# Editing a minibinder against a pentapeptide repeat protein

The target was a pentapeptide repeat-containing protein from Gammaproteobacteria.

Target sequence: MPLRFPDDPLYQLLRAEKIDEFNQQRANLETLDFHECDFRGLDLRGLNASGLDLSGCYFRAADLRGIDFSNANLETASIAAAHISGCLFPSNIRAEEIALSVDKGIRMRGS

Starting minibinder, 94 residues: DDDDLEEIKKLIAKLKELKDYVISDKKEAKKLGKKIEKNGKELLSYVEEDDKEEFISDLELVKENYEKGNYKVAKRILKGILDFAYKNYVENNQ

This is the structural model for those sequences.
């Protein structure tokens, strides 16, 4: 699937791994649309993921430890080889989907 | 088969060696990125058809990050590629 690299200044903060600055600048926004964006290999620890549409995103080898994704959209995202210790995931994505995505790179689907 | 398994192991080992190479300047980094992409593409014949497009894209991004001087990101992506390949094509076939 083609991945997006938008010119959006908030997305570019994440690409630069400026997570604290991203969190500060997005604080007044309830939702942000980053569907199908590329996050491969990025250290995203500390990310405020609440209200983010991360559907279809590609997180291969990203460091996601401790991120609370419970209020984000991860439909069809892939977390192949990502570091996910301490993550919270949306309740509609089963644990076996998450494990298969880490191990096999499948696109996660909710129930 | 045993020949495919040994070739996959050799390719993974070569890519790990390249990943650990100490970069001294940008000219070396560009050459290293191209070499990694070339050697990584030799794994394509062992990658499942549904995964080939993403695998090619991952290798291109590794090369681009070496060329731009983003060595930490490049190495993280490459490590992920190698871990995936080892788990799915070496461990599962031993």
């Amino acid at each position: 699937m083609p991945l997006r690299f938008p010119d959006d200044p908030l997305y570019q903060l994440l690409r630069a791994e400026k997570i604290d600055e991203f969190n500060q600048q997005r604080a007044n926004l309830e939702t942000l649309d980053f569907h199908e964006c590329d996050f491969r290999g990025l250290d995203l620890r500390g990310l405020n993921a609440s209200g983010l549409d991360l559907s279809g995103c590609y997180f291969r080898a990203a460091d996601l430890r401790g991120i609370d994704f419970s209020n984000a959209n991860l439909e069809t995202a892939s977390i192949a080889a990502a570091h996910i210790s301490g993550c919270l995931f949306p309740s509609n994505i089963r644990a076996e989907e998450i494990a298969l995505s880490v191990d096999k790179g499948i696109r996660m689907r909710g129930s | 088969d045993d020949d495919d398994l040994e070739e996959i192991k050799k390719l993974i080992a070569k890519l790990k060696e390249l990943k650990d190479y100490v970069i001294s300047d940008k000219k070396e980094a560009k050459k290293l990125g191209k070499k990694i992409e070339k050697n990584g593409k030799e794994l394509l014949s062992y990658v499942e058809e549904d995964d080939k497009e993403e695998f090619i894209s991952d290798l291109e991004l590794v090369k681009e990050n070496y060329e731009k001087g983003n060595y930490k990101v490049a190495k993280r992506i490459l490590k992920g590629i190698l871990d995936f390949a080892y788990k799915n094509y070496v461990e599962n076939n031993q």

The site lay largely on target loops carrying R40, G41, Y58 and R60, with E17, D103 and K104 contributed by helices. The starting binder met it with E54, S57, D58 and L61 from helix 3, and V73, R76, I77, F84, K87 and N88 from helix 4.

All structures and binding outcomes here were computed, and none was measured. Each step started from the best design so far, and its edits were carried forward only where stated.

## Step 1: E53D

In the E53D mutant, predicted binding was about the same as in the starting design. Neither glutamate nor the shorter aspartate made a lasting target contact from this helix 3 position, which probably explained the indifference.

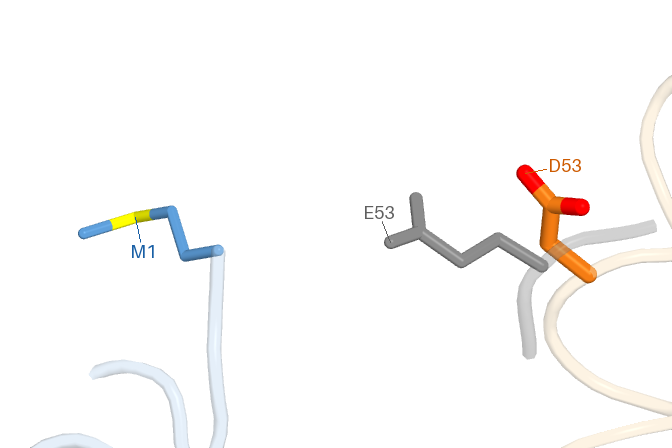
Binder edit E53D near target M1, with the old side chain in gray, the new one in orange and the target in blue. Throughout, dashed lines are the polar contacts of just the one model drawn; some don't hold up in repeat predictions, and the text doesn't count them.

## Step 2: E54A

The computation for E54A gave weaker binding. On helix 3, glutamate had rested against target Y58, and with alanine the binder could not be placed reliably. A lone methyl group was probably too small to cover the tyrosine ring, and it offered no charge to this arginine-rich site.

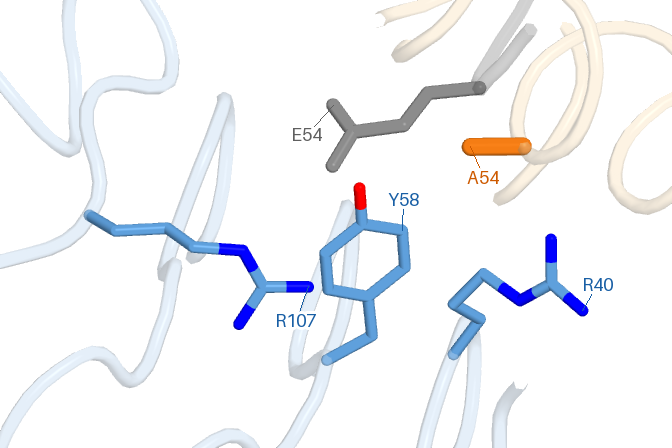
Binder edit E54A with target R40, Y58 and R107.

## Step 3: N88V

N88V yielded a binder predicted to grip the target far less firmly. From helix 4, asparagine had hydrogen-bonded to target K104 and the backbone of target D103. Valine's side chain could do neither, and no dependable complex emerged. The cost may have come from the lost bonds, or from putting a greasy, branched group in a polar spot.

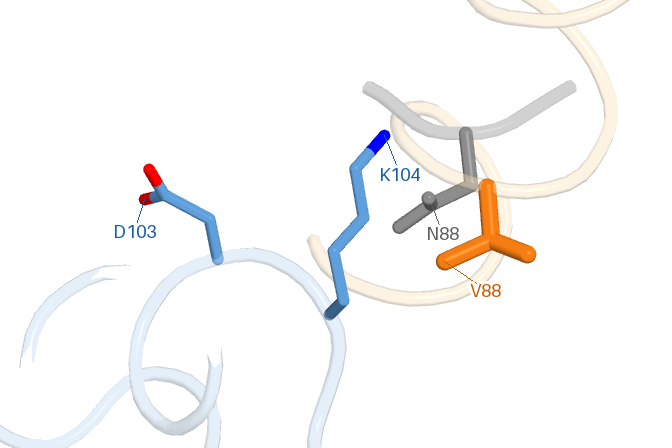
Binder edit N88V with target D103 and K104.

## Step 4: K87R

Predicted affinity was roughly maintained after K87R. The helix 4 lysine had leaned on target D103, and arginine formed a salt bridge with it. Both offered a positive charge, which may be why the new bridge brought no clear gain.

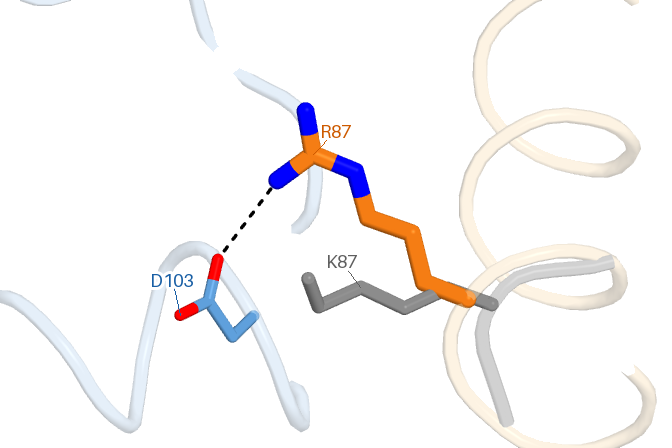
Binder edit K87R with target D103.

## Step 5: L61M + G80Q

Against the best design so far, L61M + G80Q was modelled as far weaker. L61 on helix 3 had packed against target R40, while G80 on helix 4 had grazed target R60, A61 and A81. The variant had no trustworthy placement. Glutamine may have crowded the space glycine left open, or methionine may have fitted poorly, but the pair did not separate these possibilities.

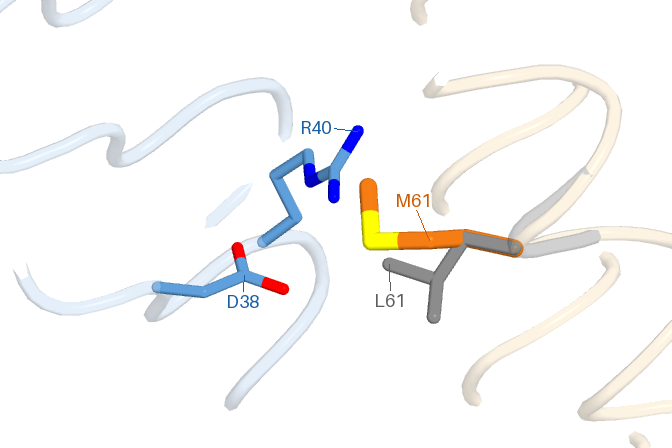
Binder edit L61M, laid onto the earlier design's pose, with target D38 and R40.

## Step 6: N65L

In the N65L mutant, predicted binding was greatly enhanced, and this became the best design so far. The contacts did not explain it, since neither residue steadily touched the target. Leucine generally favors a helix more than asparagine does, so it may have steadied helix 3.

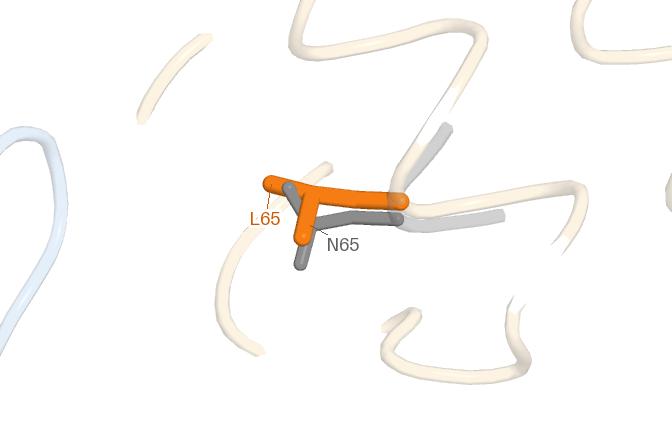
Binder edit N65L, with no target residue close enough to be drawn.

## Step 7: S57Q

Computed binding for S57Q was much weaker. The helix 3 serine had hydrogen-bonded to target R40, with a backbone bond as well, whereas glutamine only brushed target L3, R40 and Y58. Although still polar, it was probably too long to reproduce serine's close fit.

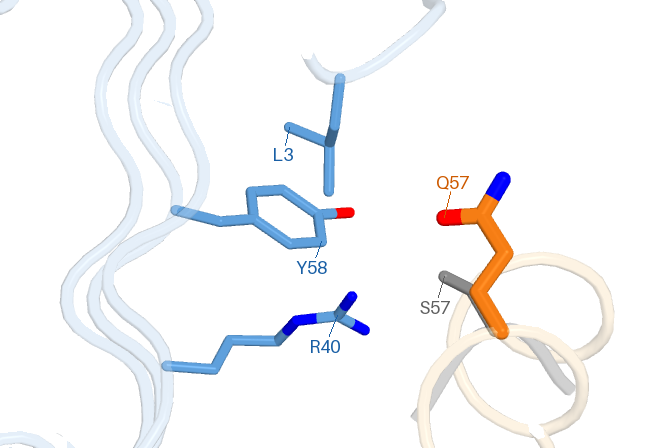
Binder edit S57Q with target L3, R40 and Y58.

## Step 8: D58E

D58E produced a binder expected to hold the target far less firmly. From helix 3, aspartate had formed salt bridges with target R40 and R60 and lain against R60. Glutamate kept the charge, yet the binder's position became uncertain. This suggested that an extra methylene moved the carboxylate out of register with the arginines.

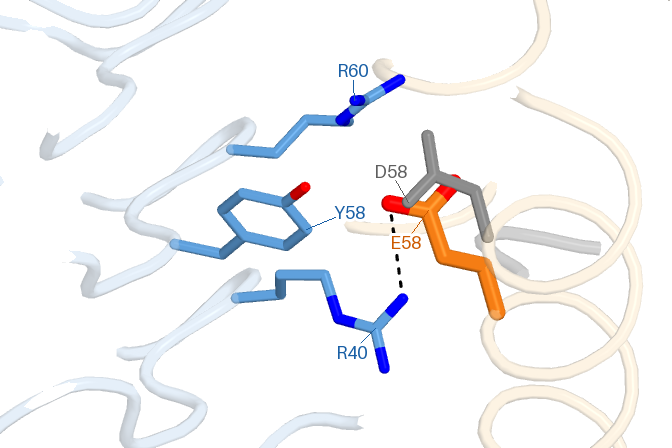
Binder edit D58E with target R40, Y58 and R60.

## Step 9: E54D + N88S

Predicted affinity increased following E54D + N88S, and both edits joined N65L in the best design so far. E54 had rested on target Y58 and, by this stage, paired with target R107. D54 gave up that salt bridge but stayed against Y58 and hydrogen-bonded to it. S88 lost asparagine's bonds to target D103 and K104 and found no steady partner.

Elsewhere, binder D51 gained a salt bridge to target R60, binder F84 settled against target A81, and binder S57 lost its backbone hydrogen bond with target R40. Neither edit could be credited alone. Still, the N88 bonds were dispensable here, hinting that valine's earlier cost involved its shape or greasiness.

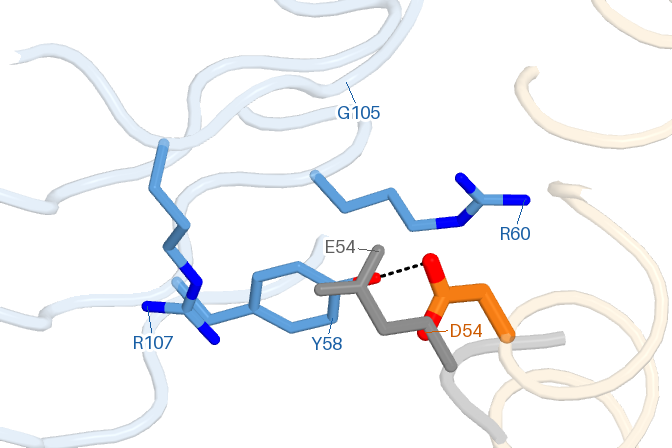
Binder edit E54D with target Y58, R60, G105 and R107.

## Step 10: D58E

Compared with the updated best design so far, D58E was again predicted to be far weaker. Aspartate had still bridged target R40 and R60, and glutamate again left no reliable complex. The repeat strengthened the inference that side-chain length mattered here.

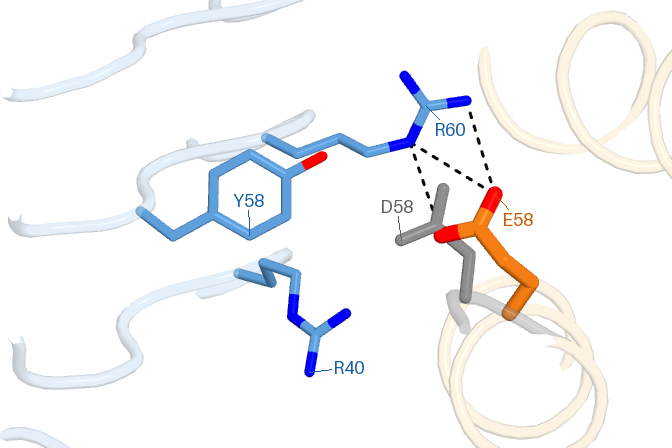
Binder edit D58E beside target R40, Y58 and R60.

## Step 11: D58I + R76I

In the D58I + R76I mutant, modelled binding was greatly diminished. D58 had paired with target R40 and R60, while R76 on helix 4 had paired with target E17 and hydrogen-bonded to the backbone of target G41. Isoleucine side chains could supply none of these bonds, and no convincing placement was found. Each edit's share of the loss remained unknown.

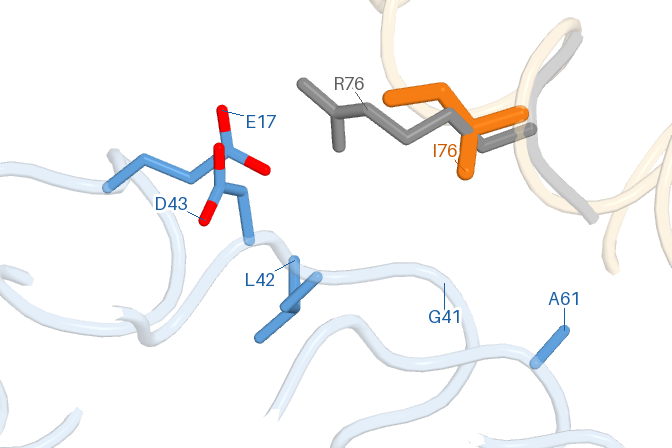
Binder edit R76I, laid onto the earlier design's pose, with target E17, G41, L42, D43 and A61.

## Step 12: L61V

The computation for L61V gave weaker binding. Valine still lay against target R40, as leucine had, and binder N92 even gained a hydrogen bond to target K104, so the contacts alone did not account for the decline. The shorter side chain, branched at its beta carbon, may have packed less snugly or suited helix 3 less well.

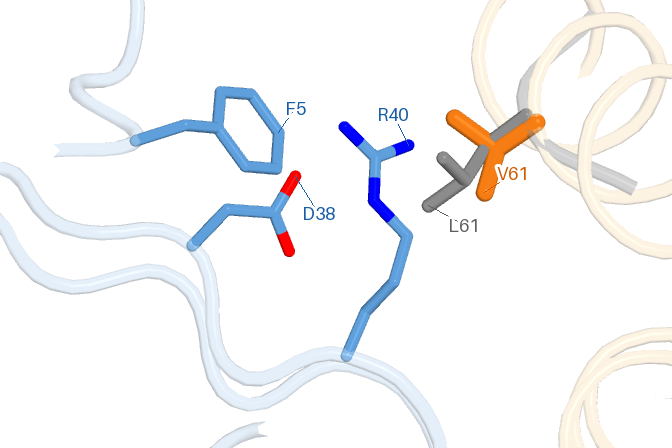
Binder edit L61V with target F5, D38 and R40.

## Step 13: L61I

L61I yielded a binder predicted to grip much less firmly. Isoleucine kept leucine's contact with target R40 and also reached target F5, so touching more of the target was no guarantee of improvement. Because isoleucine matched leucine in size and valine in beta branching, shape or helix preference seemed the likelier problem.

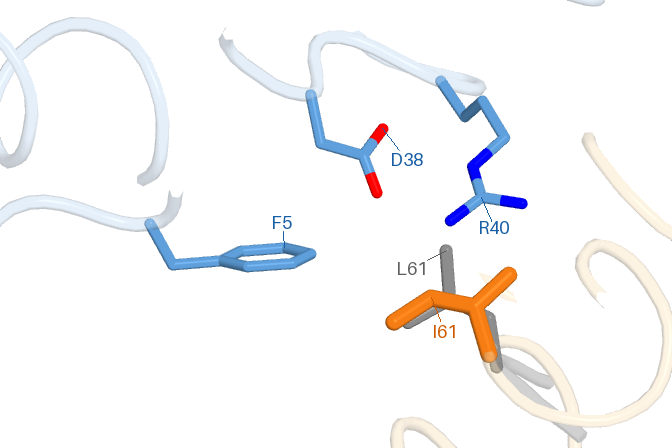
Binder edit L61I with target F5, D38 and R40.

## Step 14: D54G

Predicted affinity decreased sharply after D54G. Aspartate's packing and hydrogen bond with target Y58 disappeared, and glycine merely skimmed target R40. Binder D51 lost its bridge to target R60 and binder F84 left target A81, although binder S57 regained its backbone bond with target R40. Removing the side chain probably shifted the wider interface, and glycine may also have loosened the helix.

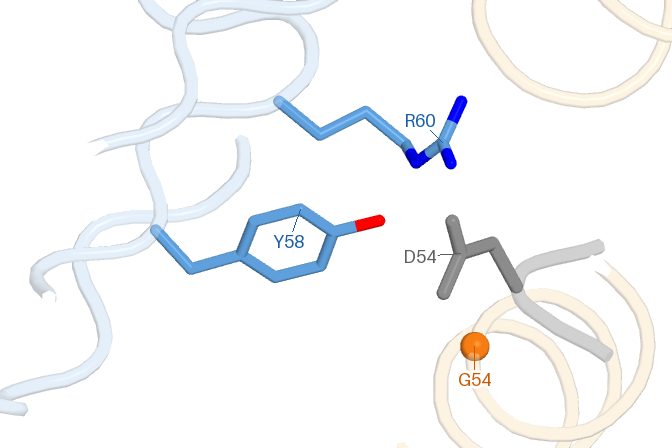
Binder edit D54G with target Y58 and R60.

## Step 15: D54Q

Relative to the best design so far, D54Q was computed to be weaker. Glutamine kept both the packing and the hydrogen bond with target Y58, and also lay against target R60. It lacked aspartate's negative charge and compactness, either of which may have helped beside that arginine.

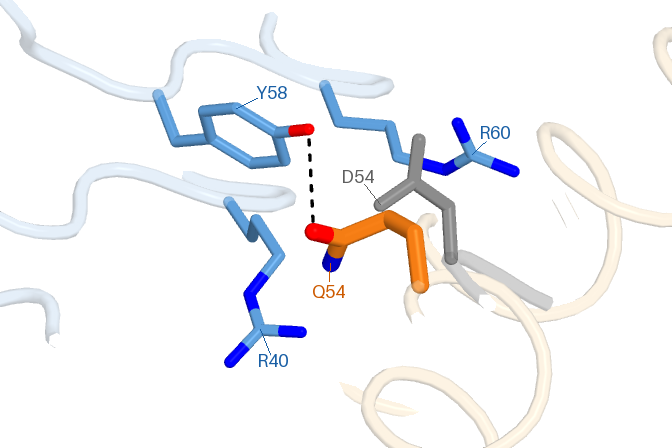
Binder edit D54Q with target R40, Y58 and R60.

## Step 16: I81V

In the I81V mutant, predicted binding was essentially preserved, and I81 stayed. Both side chains made only glancing contact with target R60 from helix 4, so the missing methyl group apparently mattered little.

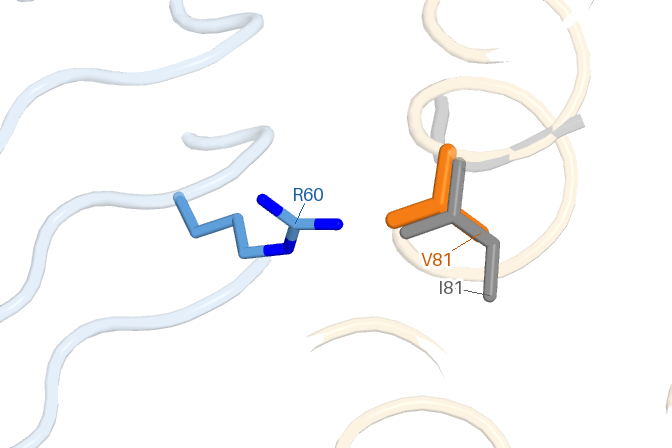
Binder edit I81V with target R60.

## Step 17: L61E + R76F

Computed binding for L61E + R76F was far weaker, with no dependable bound arrangement. Glutamate put a charge where leucine had offered target R40 a nonpolar surface. Phenylalanine could replace neither arginine's salt bridge to target E17 nor its hydrogen bond to the backbone of target G41. Either edit, or both, could have caused the loss.

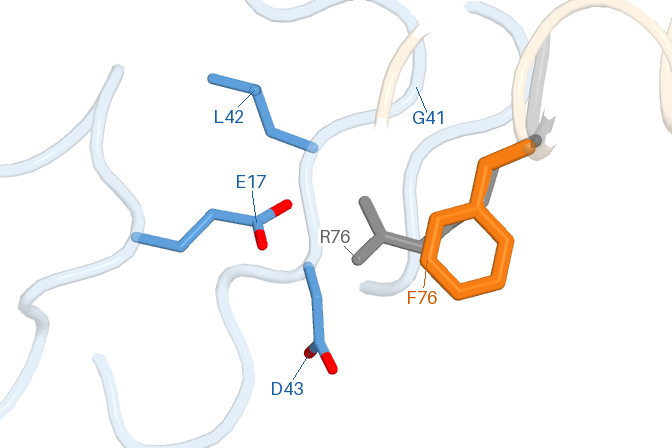
Binder edit R76F, laid onto the earlier design's pose, with target E17, G41, L42 and D43.

## Step 18: I77L

I77L gave a binder predicted to grip the target more firmly, and the edit was kept. On helix 4, isoleucine had touched target R40 and G41, whereas leucine rested on R40 alone. Binder K72 also gained a salt bridge to target E17. Leucine's shape may have let the helix settle in a way that favored this pairing.

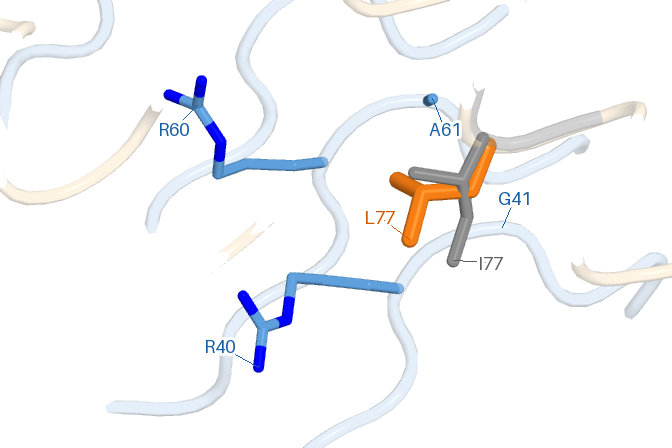
Binder edit I77L with target R40, G41, R60 and A61.

## The final design: E54D + N65L + I77L + N88S

The best design overall carried these four edits and was predicted to bind far better than the start, with a confidently modelled interface.

Final sequence: DDDDLEEIKKLIAKLKELKDYVISDKKEAKKLGKKIEKNGKELLSYVEEDDKEDFISDLELVKELYEKGNYKVAKRLLKGILDFAYKSYVENNQ

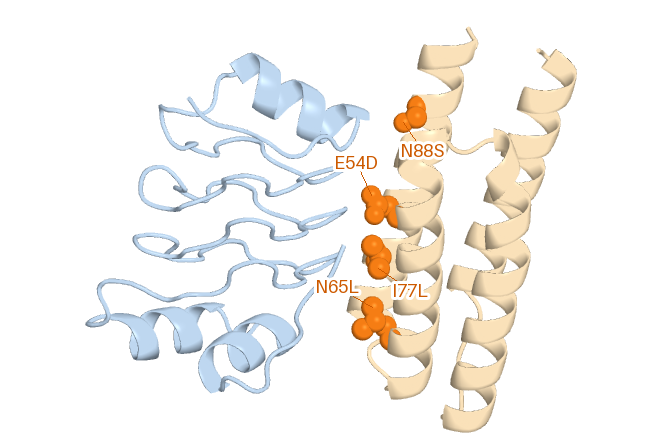
The final complex, with the target in pale blue, the binder in pale orange and the side chains changed by E54D + N65L + I77L + N88S as orange spheres.

## What this target wanted from a binder

The predictions favored short acidic side chains on binder helix 3, facing the target's arginines. D58 bridged target R40 and R60, D51 paired with R60, and D54 engaged target Y58 and, in the final model, R60. Around target R40, they favored a small hydrogen-bonding serine at binder position 57 and leucines at 61 and 77. Leucine was also strongly preferred to asparagine at binder position 65, despite having no steady target contact.

On helix 4, the favored design matched K72 and R76 to target E17, K87 to target D103, and E91 to target K104. Binder V73 covered target G41 and L42, and binder F84 lay across target A80, A81, D103 and K104. These roles rested mainly on modelled contacts, since only K87 among them was edited alone, and it tolerated arginine.

In the binder, the predictions argued against lengthening S57 or D58, beta branching at 61, alanine, glycine or glutamine at 54, and valine at 88. Hydrophobic replacements for R76, glutamine at 80, and methionine or glutamate at 61 also fared poorly, but only in paired edits, so those warnings were less certain.